Side-chain swaps in a minibinder against a death domain-containing protein

The target was a death domain-containing protein from Lepeophtheirus salmonis.

Target sequence: MNEFNVEDLCLELTKKCVSWRRLGTMCDFSYACLDRLYGDCDNDDAIMIHKILVRWILCRDKEATYFALKKILEELGQDASIVFESWMSRNLALT

Starting binder: LQLLRDFIDYVRQELASSDDAAHIAKLMKLAVDNMEKQKKKIKAAGDKKKKKELEKLMDEMEKIIDDAIKKFPNSPAAKQIKELKKRLKALRAN

A model of the two together, with the target as the first chain:
Amino acid sequence: MNEFNVEDLCLELTKKCVSWRRLGTMCDFSYACLDRLYGDCDNDDAIMIHKILVRWILCRDKEATYFALKKILEELGQDASIVFESWMSRNLALT
Amino acid sequence: LQLLRDFIDYVRQELASSDDAAHIAKLMKLAVDNMEKQKKKIKAAGDKKKKKELEKLMDEMEKIIDDAIKKFPNSPAAKQIKELKKRLKALRAN
Repeated sequence: MNEFNVEDLCLELTKKCVSWRRLGTMCDFSYACLDRLYGDCDNDDAIMIHKILVRWILCRDKEATYFALKKILEELGQDASIVFESWMSRNLALT
Repeated sequence: LQLLRDFIDYVRQELASSDDAAHIAKLMKLAVDNMEKQKKKIKAAGDKKKKKELEKLMDEMEKIIDDAIKKFPNSPAAKQIKELKKRLKALRAN
């Protein structure tokens, strides 16, 4: 069971204006899947980022690890990498 | 304990891929800090199953710390890494 604090991560990624399309692609979701999901988000990027992360965790289960998430966020840029490092520390401390 | 297990695996993977001894020492400190917190919770709850699981995780972490000492013997961070080993040994003894 994955215990990642997705709410906190979503909030921080949204603040950095991380592209949900790029995030979804790095999480190996198809363009059709991402477009369908966004249609349900009423143009709210924070909701979309949250849905992508939740679905990624559910799909990958045991393979939704800190290392896998780091690799995804590194591909999105320096701001996303910084978010990962601070979030990782907070996420572990809360458990 | 699942997040701690995942984090230990993350530290292992970072040790294999990074030459930044200060970064590795920071990650190890986070792991040992969490292990101390988890031991308090497990002792208070009297959960023998989680106690055994934590002991396995501490064994794994000690091996990773030993590998880090070998990899960074002359780094300024080596002193901190050795102190983390002492903290972990003290934690295991209790």

Every structure and effect described here was computed, and none was confirmed by experiment.

The first design carried p.Asn34Pro, in the binder's second helix, where asparagine lay against target Leu92 and hydrogen-bonded to its backbone. This binder was predicted to hold the target more loosely, and the starting sequence remained the baseline. No reliable complex emerged. Proline cannot donate a hydrogen bond and tends to bend a helix, and either property may have mattered.

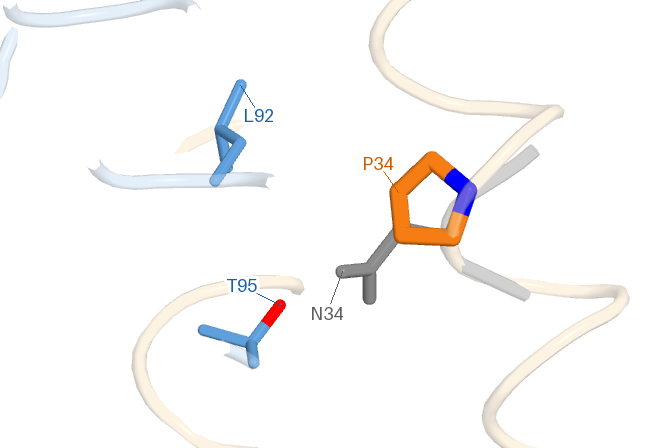
The p.Asn34Pro swap near target Leu92 and Thr95, with the old side chain gray, the new one orange and target residues blue. Only one of the repeated predictions is pictured each time, with dashes for its possible hydrogen bonds; a bond that most other predictions lack is treated as absent in the text.

The swap p.Ser17Glu replaced a first-helix serine that had no lasting contact with the target. Our model estimated that it boosted binding, and it entered the baseline. Glutamate rested on target Phe67 and formed a salt bridge with target Lys71, while binder Leu3 and Asp6 gained contacts with target Glu3 and Met1, respectively. The longer, acidic side chain probably reached a positive charge that serine had left unused.

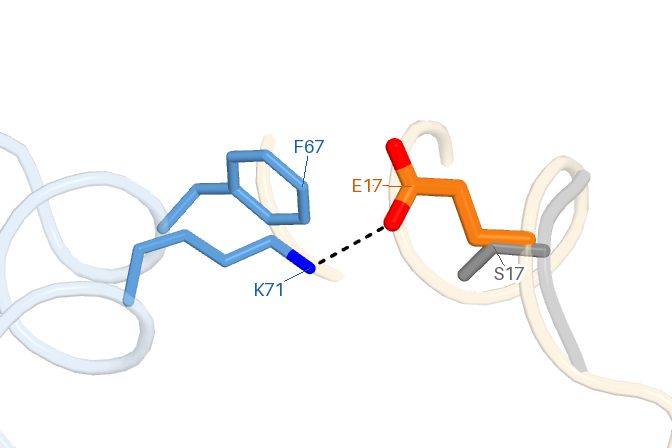
The p.Ser17Glu swap with target Phe67 and Lys71.

Next came p.Phe7Val + p.Tyr10His, both in the first helix. Binder Phe7 touched target Tyr66, Met88 and Leu92, and binder Tyr10 sat among target Tyr66, Phe67, Lys70, Phe84 and Met88. Following these swaps, predicted binding was greatly reduced, and the baseline stood. The binder could not be placed with confidence. Smaller side chains presumably covered this largely hydrophobic patch poorly, though their separate effects were unknown.

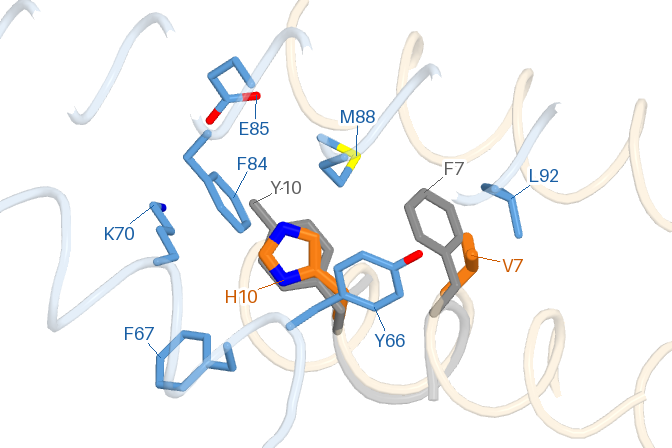
The p.Phe7Val + p.Tyr10His swaps, overlaid on the baseline pose, with target Tyr66, Phe67, Met88 and Leu92.

The design p.Tyr10Met + p.Glu17Tyr altered the same tyrosine and the glutamate paired with target Lys71. With these swaps, the binder was expected to bind far less tightly, and neither was kept. Its position on the target was uncertain. Methionine lacks a flat ring and tyrosine lacks a negative charge, so both packing and charge pairing may have suffered.

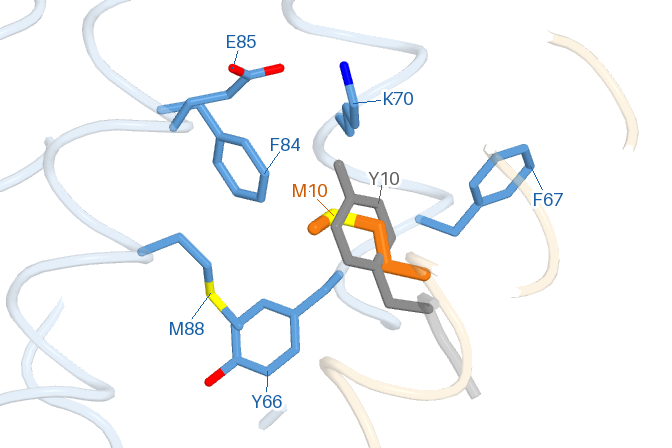
The p.Tyr10Met swap with target Tyr66, Phe67, Lys70, Phe84 and Met88.

In p.Leu3Pro + p.Asp6Glu + p.Glu14Ala + p.His23Arg, the first three swaps fell in the first helix and the last in the second. Binder Leu3 touched target Glu3, Phe4, Tyr66, Asn91 and Thr95. Binder Asp6 met target Met1 and Thr65 and hydrogen-bonded to the backbone of target Tyr66. Binder Glu14 paired with target Lys70, and binder His23 grazed target Glu85. The resulting binder was predicted to bind more tightly and became the baseline.

Binder Pro3 retained only target Thr95, binder Glu6 only target Tyr66, and binder Ala14 merely brushed target Phe67. Binder Arg23 formed a salt bridge with target Glu85, despite lying near the positive target Lys70. Binder Tyr10 gained a hydrogen bond to that glutamate, and binder Leu4 met target Leu92, while some hydrophobic contacts lapsed. The new bonds to target Glu85 may have outweighed the losses, but no swap could be credited alone.

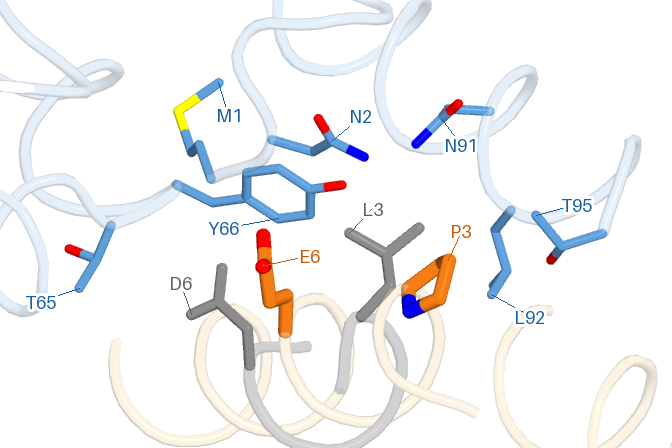
The p.Leu3Pro + p.Asp6Glu swaps with target Met1, Thr65, Tyr66 and Thr95.

The design p.Gln13Tyr + p.Arg23Ala + p.Leu30Asn + p.Gln38Asn also spanned both helices. Binder Gln13 rested on target Phe67, and binder Arg23 paired with target Glu85. Binder Leu30 skimmed target Ser89 and Leu92, and binder Gln38 hydrogen-bonded to the backbone of target Thr95. Our model estimated that the set sharply diminished binding, so it was dropped. No dependable pose was found. Alanine could not preserve the salt bridge, but any of the swaps might have contributed.

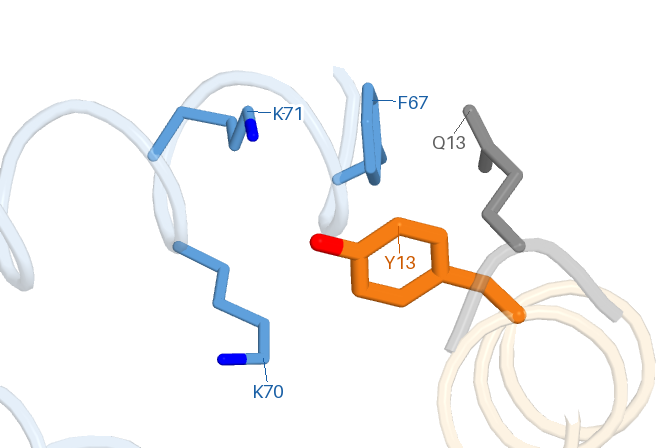
The p.Gln13Tyr swap with target Phe67, Lys70 and Lys71.

The single swap p.Gln13Phe replaced that same glutamine on target Phe67. Following it, computed binding was greatly reduced, and glutamine stayed. The new ring lay against target Lys70 instead. Binder Tyr10 lost target Tyr66 and Phe67 while regaining target Phe84, and binder Glu17 also lost target Phe67. A bulky, rigid ring seemed to shift the helix away from the target's aromatic pair, which might also apply to the earlier tyrosine.

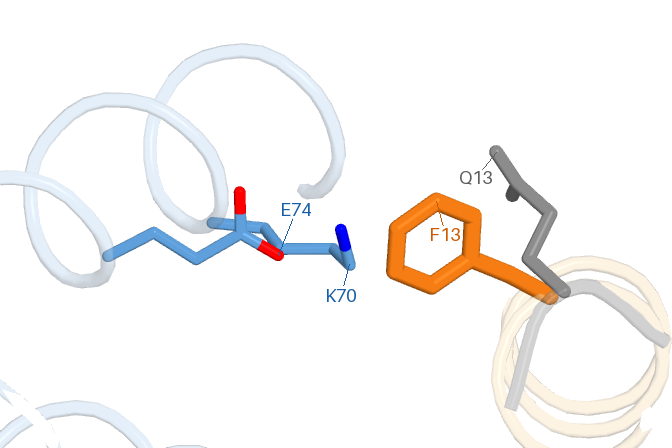
The p.Gln13Phe swap, with the old binder overlaid on the new pose, near target Lys70 and Glu74.

The pair p.Ala14Asp + p.Lys41Arg changed a first-helix alanine that brushed target Phe67 and a second-helix lysine that brushed target Thr95. With these swaps, the binder was expected to bind more tightly, and both joined the baseline. Aspartate restored a salt bridge to target Lys70, although it sat near the acidic target Glu85. Arginine hydrogen-bonded to the backbone of target Thr95. Turning glancing contacts into polar bonds plausibly helped at either site or both.

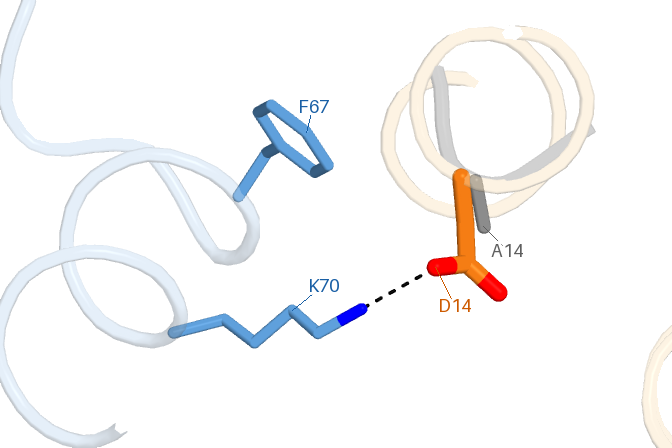
The p.Ala14Asp swap with target Phe67 and Lys70.

The design p.Glu17Trp + p.Arg41Asn replaced the binder's partners for target Lys71 and the target Thr95 backbone. This binder was predicted to hold the target more loosely and was set aside. Tryptophan still lay on target Phe67 but offered no salt bridge, and the shorter asparagine made no stable contact. Packing alone apparently did not make up for the lost polar bonds.

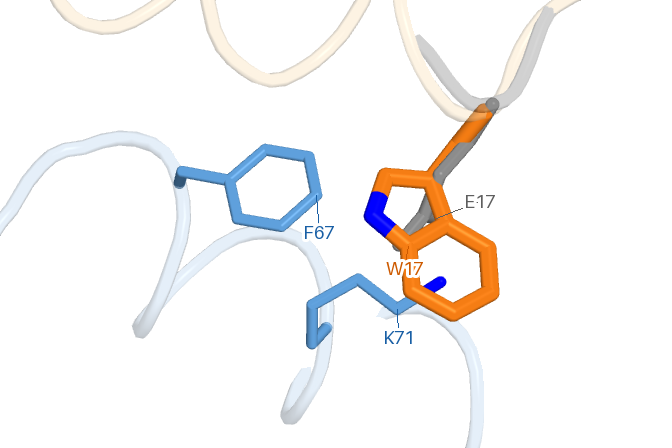
The p.Glu17Trp swap with target Phe67 and Lys71.

The swap p.Ala31Thr affected a second-helix alanine in faint contact with target Leu92. Our model estimated that it diminished binding, and alanine was retained. Threonine made equally faint contact, while binder Leu4 lost target Leu92 and binder Leu27 lost target Glu85. A larger side chain here may have nudged the helices out of their fit.

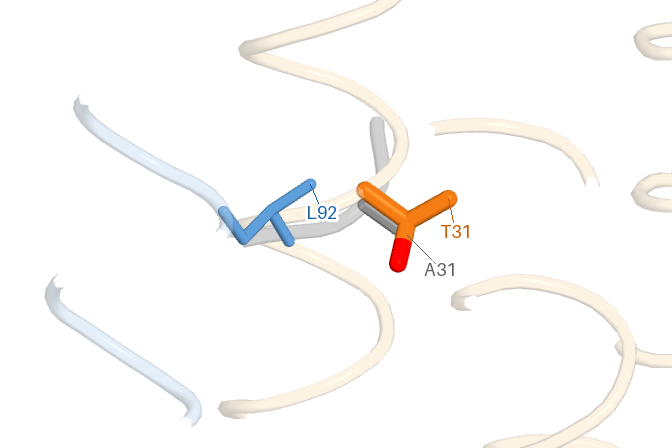
The p.Ala31Thr swap with target Leu92.

Then came p.Pro3Leu + p.Leu4Val + p.Tyr10His + p.Asn34Tyr. Binder Pro3 touched target Thr95, binder Leu4 and Asn34 both met target Leu92, and binder Tyr10 covered the hydrophobic patch while bonding to target Glu85. Following these swaps, predicted binding was greatly reduced, and the baseline was unchanged. The complex was poorly defined. Every replacement of binder Tyr10 had now accompanied a large loss, which suggested its importance, although it was never changed alone.

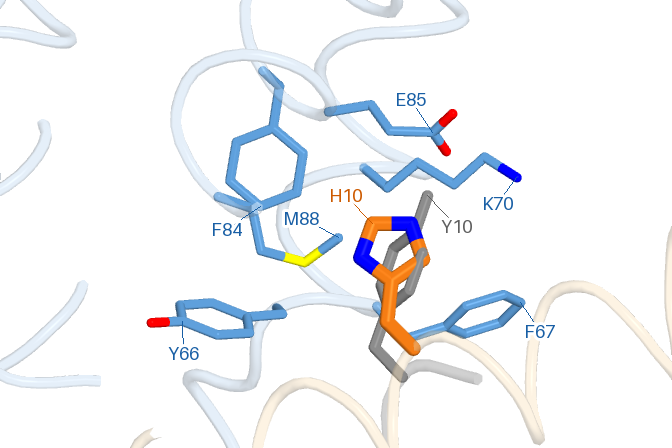
The p.Tyr10His swap, overlaid on the baseline pose, with target Tyr66, Phe67, Lys70, Glu85 and Met88.

The design p.Glu6Tyr + p.Asp14Asn replaced first-helix acids that lay on target Tyr66 and paired with target Lys70, respectively. With these swaps, the binder was expected to bind far less tightly, and both were discarded. No trustworthy arrangement emerged. Asparagine gave up the charge needed for a salt bridge, but an earlier baseline had managed with alanine there, so the tyrosine may also have been responsible.

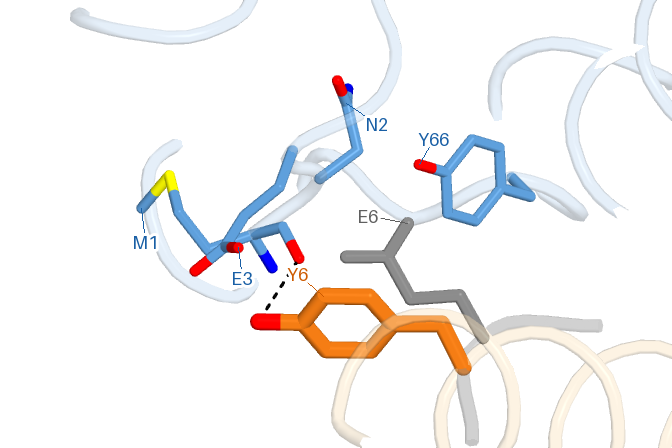
The p.Glu6Tyr swap with target Met1, Asn2, Glu3 and Tyr66.

In p.Gln13Arg + p.Ala16Pro, also in the first helix, the glutamine touched target Phe67 and the alanine had no regular partner. This binder was predicted to bind more tightly and became the baseline. Arginine stayed on target Phe67, and proline remained out of contact. Arginine is flexible and can lay its charged end against an aromatic ring, which may have suited the site. The contacts did not explain the gain, however, and proline could have acted through the helix's shape.

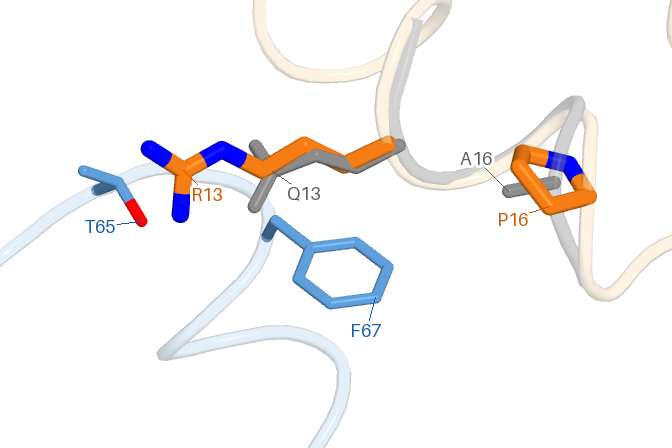
The p.Gln13Arg + p.Ala16Pro swaps with target Thr65 and Phe67.

The swap p.Lys40Ala shortened a second-helix residue with no persistent target contact. Our model estimated that it left binding essentially unchanged, and it was not adopted. Alanine found no partner either, so the position probably contributed little to recognition.

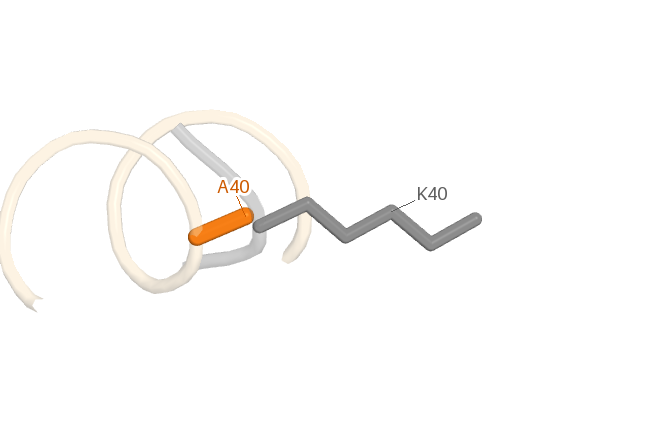
The p.Lys40Ala swap, with no target residue close enough to show.

The pair p.Glu6Val + p.Gln38Glu changed the binder's glutamate on target Tyr66 and a glutamine that by now only grazed target Thr95. Following these swaps, computed binding was greatly reduced, and the baseline held. The binder had no convincing placement. Valine is short and less suited to helices, and a new acid might have been repelled by the end of the target chain, but the effects were not separated.

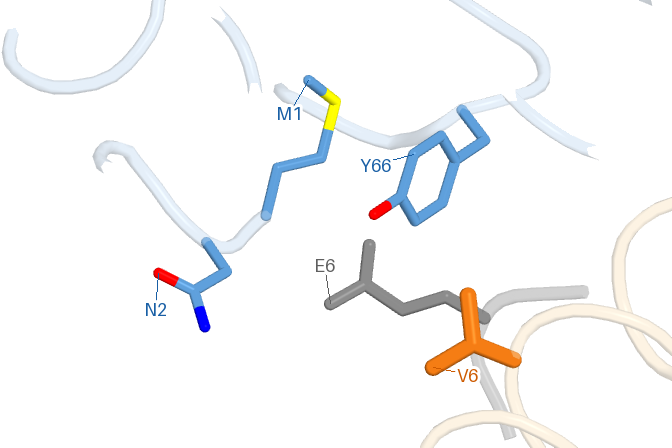
The p.Glu6Val swap with target Met1, Asn2 and Tyr66.

The swap p.Ala78Leu enlarged a fourth-helix residue that did not engage the target. With it, the binder was expected to bind about as tightly, and alanine was kept. Leucine likewise stayed clear of the interface, which probably explained the indifference.

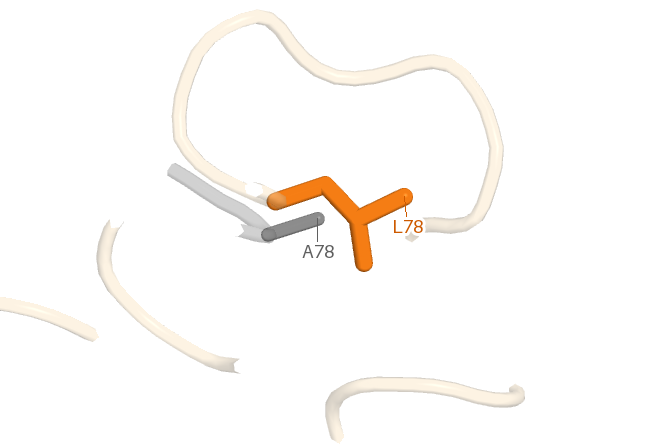
The p.Ala78Leu swap, with no target residue close enough to show.

The design p.Glu6Ser + p.Ala31Met returned to the binder residues beside target Tyr66 and Leu92. This binder was predicted to hold the target far more loosely and was not carried forward. Serine kept target Tyr66 and hydrogen-bonded to target Glu3, methionine pressed on target Leu92, and binder Asn34 gained a bond to target Thr95. Yet binder Leu4 and Leu27 lost the same contacts as with p.Ala31Thr. Added bulk at binder position 31 may again have disturbed the fit, though the missing acid could also have mattered.

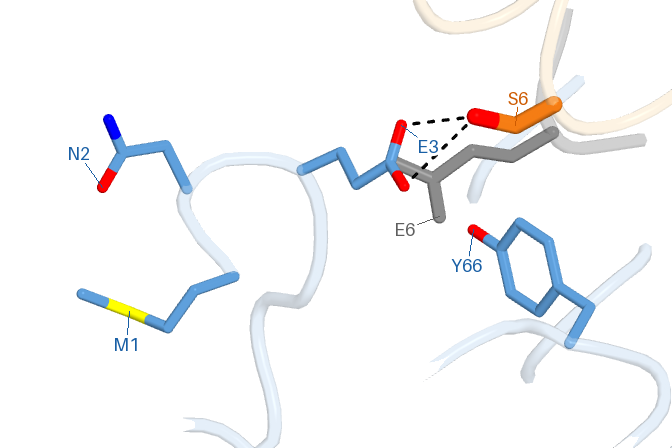
The p.Glu6Ser swap with target Met1, Asn2, Glu3 and Tyr66.

The best design was therefore the baseline reached with p.Gln13Arg + p.Ala16Pro. Relative to the start, it carried p.Leu3Pro + p.Asp6Glu + p.Gln13Arg + p.Glu14Asp + p.Ala16Pro + p.Ser17Glu + p.His23Arg + p.Lys41Arg. It was predicted to bind far more tightly, with a confidently modelled interface.

Final binder: LQPLREFIDYVRRDLPESDDAARIAKLMKLAVDNMEKQKKRIKAAGDKKKKKELEKLMDEMEKIIDDAIKKFPNSPAAKQIKELKKRLKALRAN

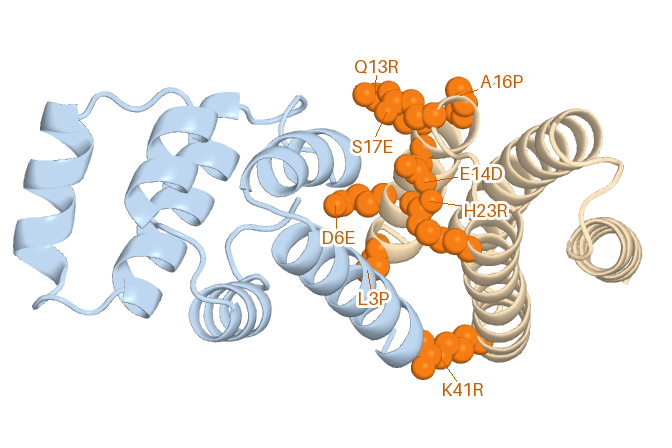
The whole final complex, with the target pale blue, the binder pale orange and side chains that differ from the start as orange spheres.

The predictions favored a hydrophobic center bordered by matched charges. Binder Tyr10 covered target Tyr66, Phe67, Lys70, Phe84 and Met88 and bonded to target Glu85, while binder Phe7 and Leu4 extended the packing toward target Leu92. Around them, the favored designs set binder Asp14 against target Lys70, binder Glu17 against target Lys71, and binder Arg23 against target Glu85. Of these pairings, only the glutamate at 17 was introduced alone. They also kept an acid at binder position 6 beside target Tyr66, a flexible polar side chain at 13 on target Phe67, and hydrogen-bond donors at 34, 37 and 41 for the backbone of target Leu92 and Thr95.

The predictions disfavored an aromatic ring at binder position 13, enlargement at 31 and proline at 34. On the evidence of combined swaps, they also argued against shrinking binder Phe7, replacing binder Tyr10 or exchanging the acids at 6 and 17 for neutral residues.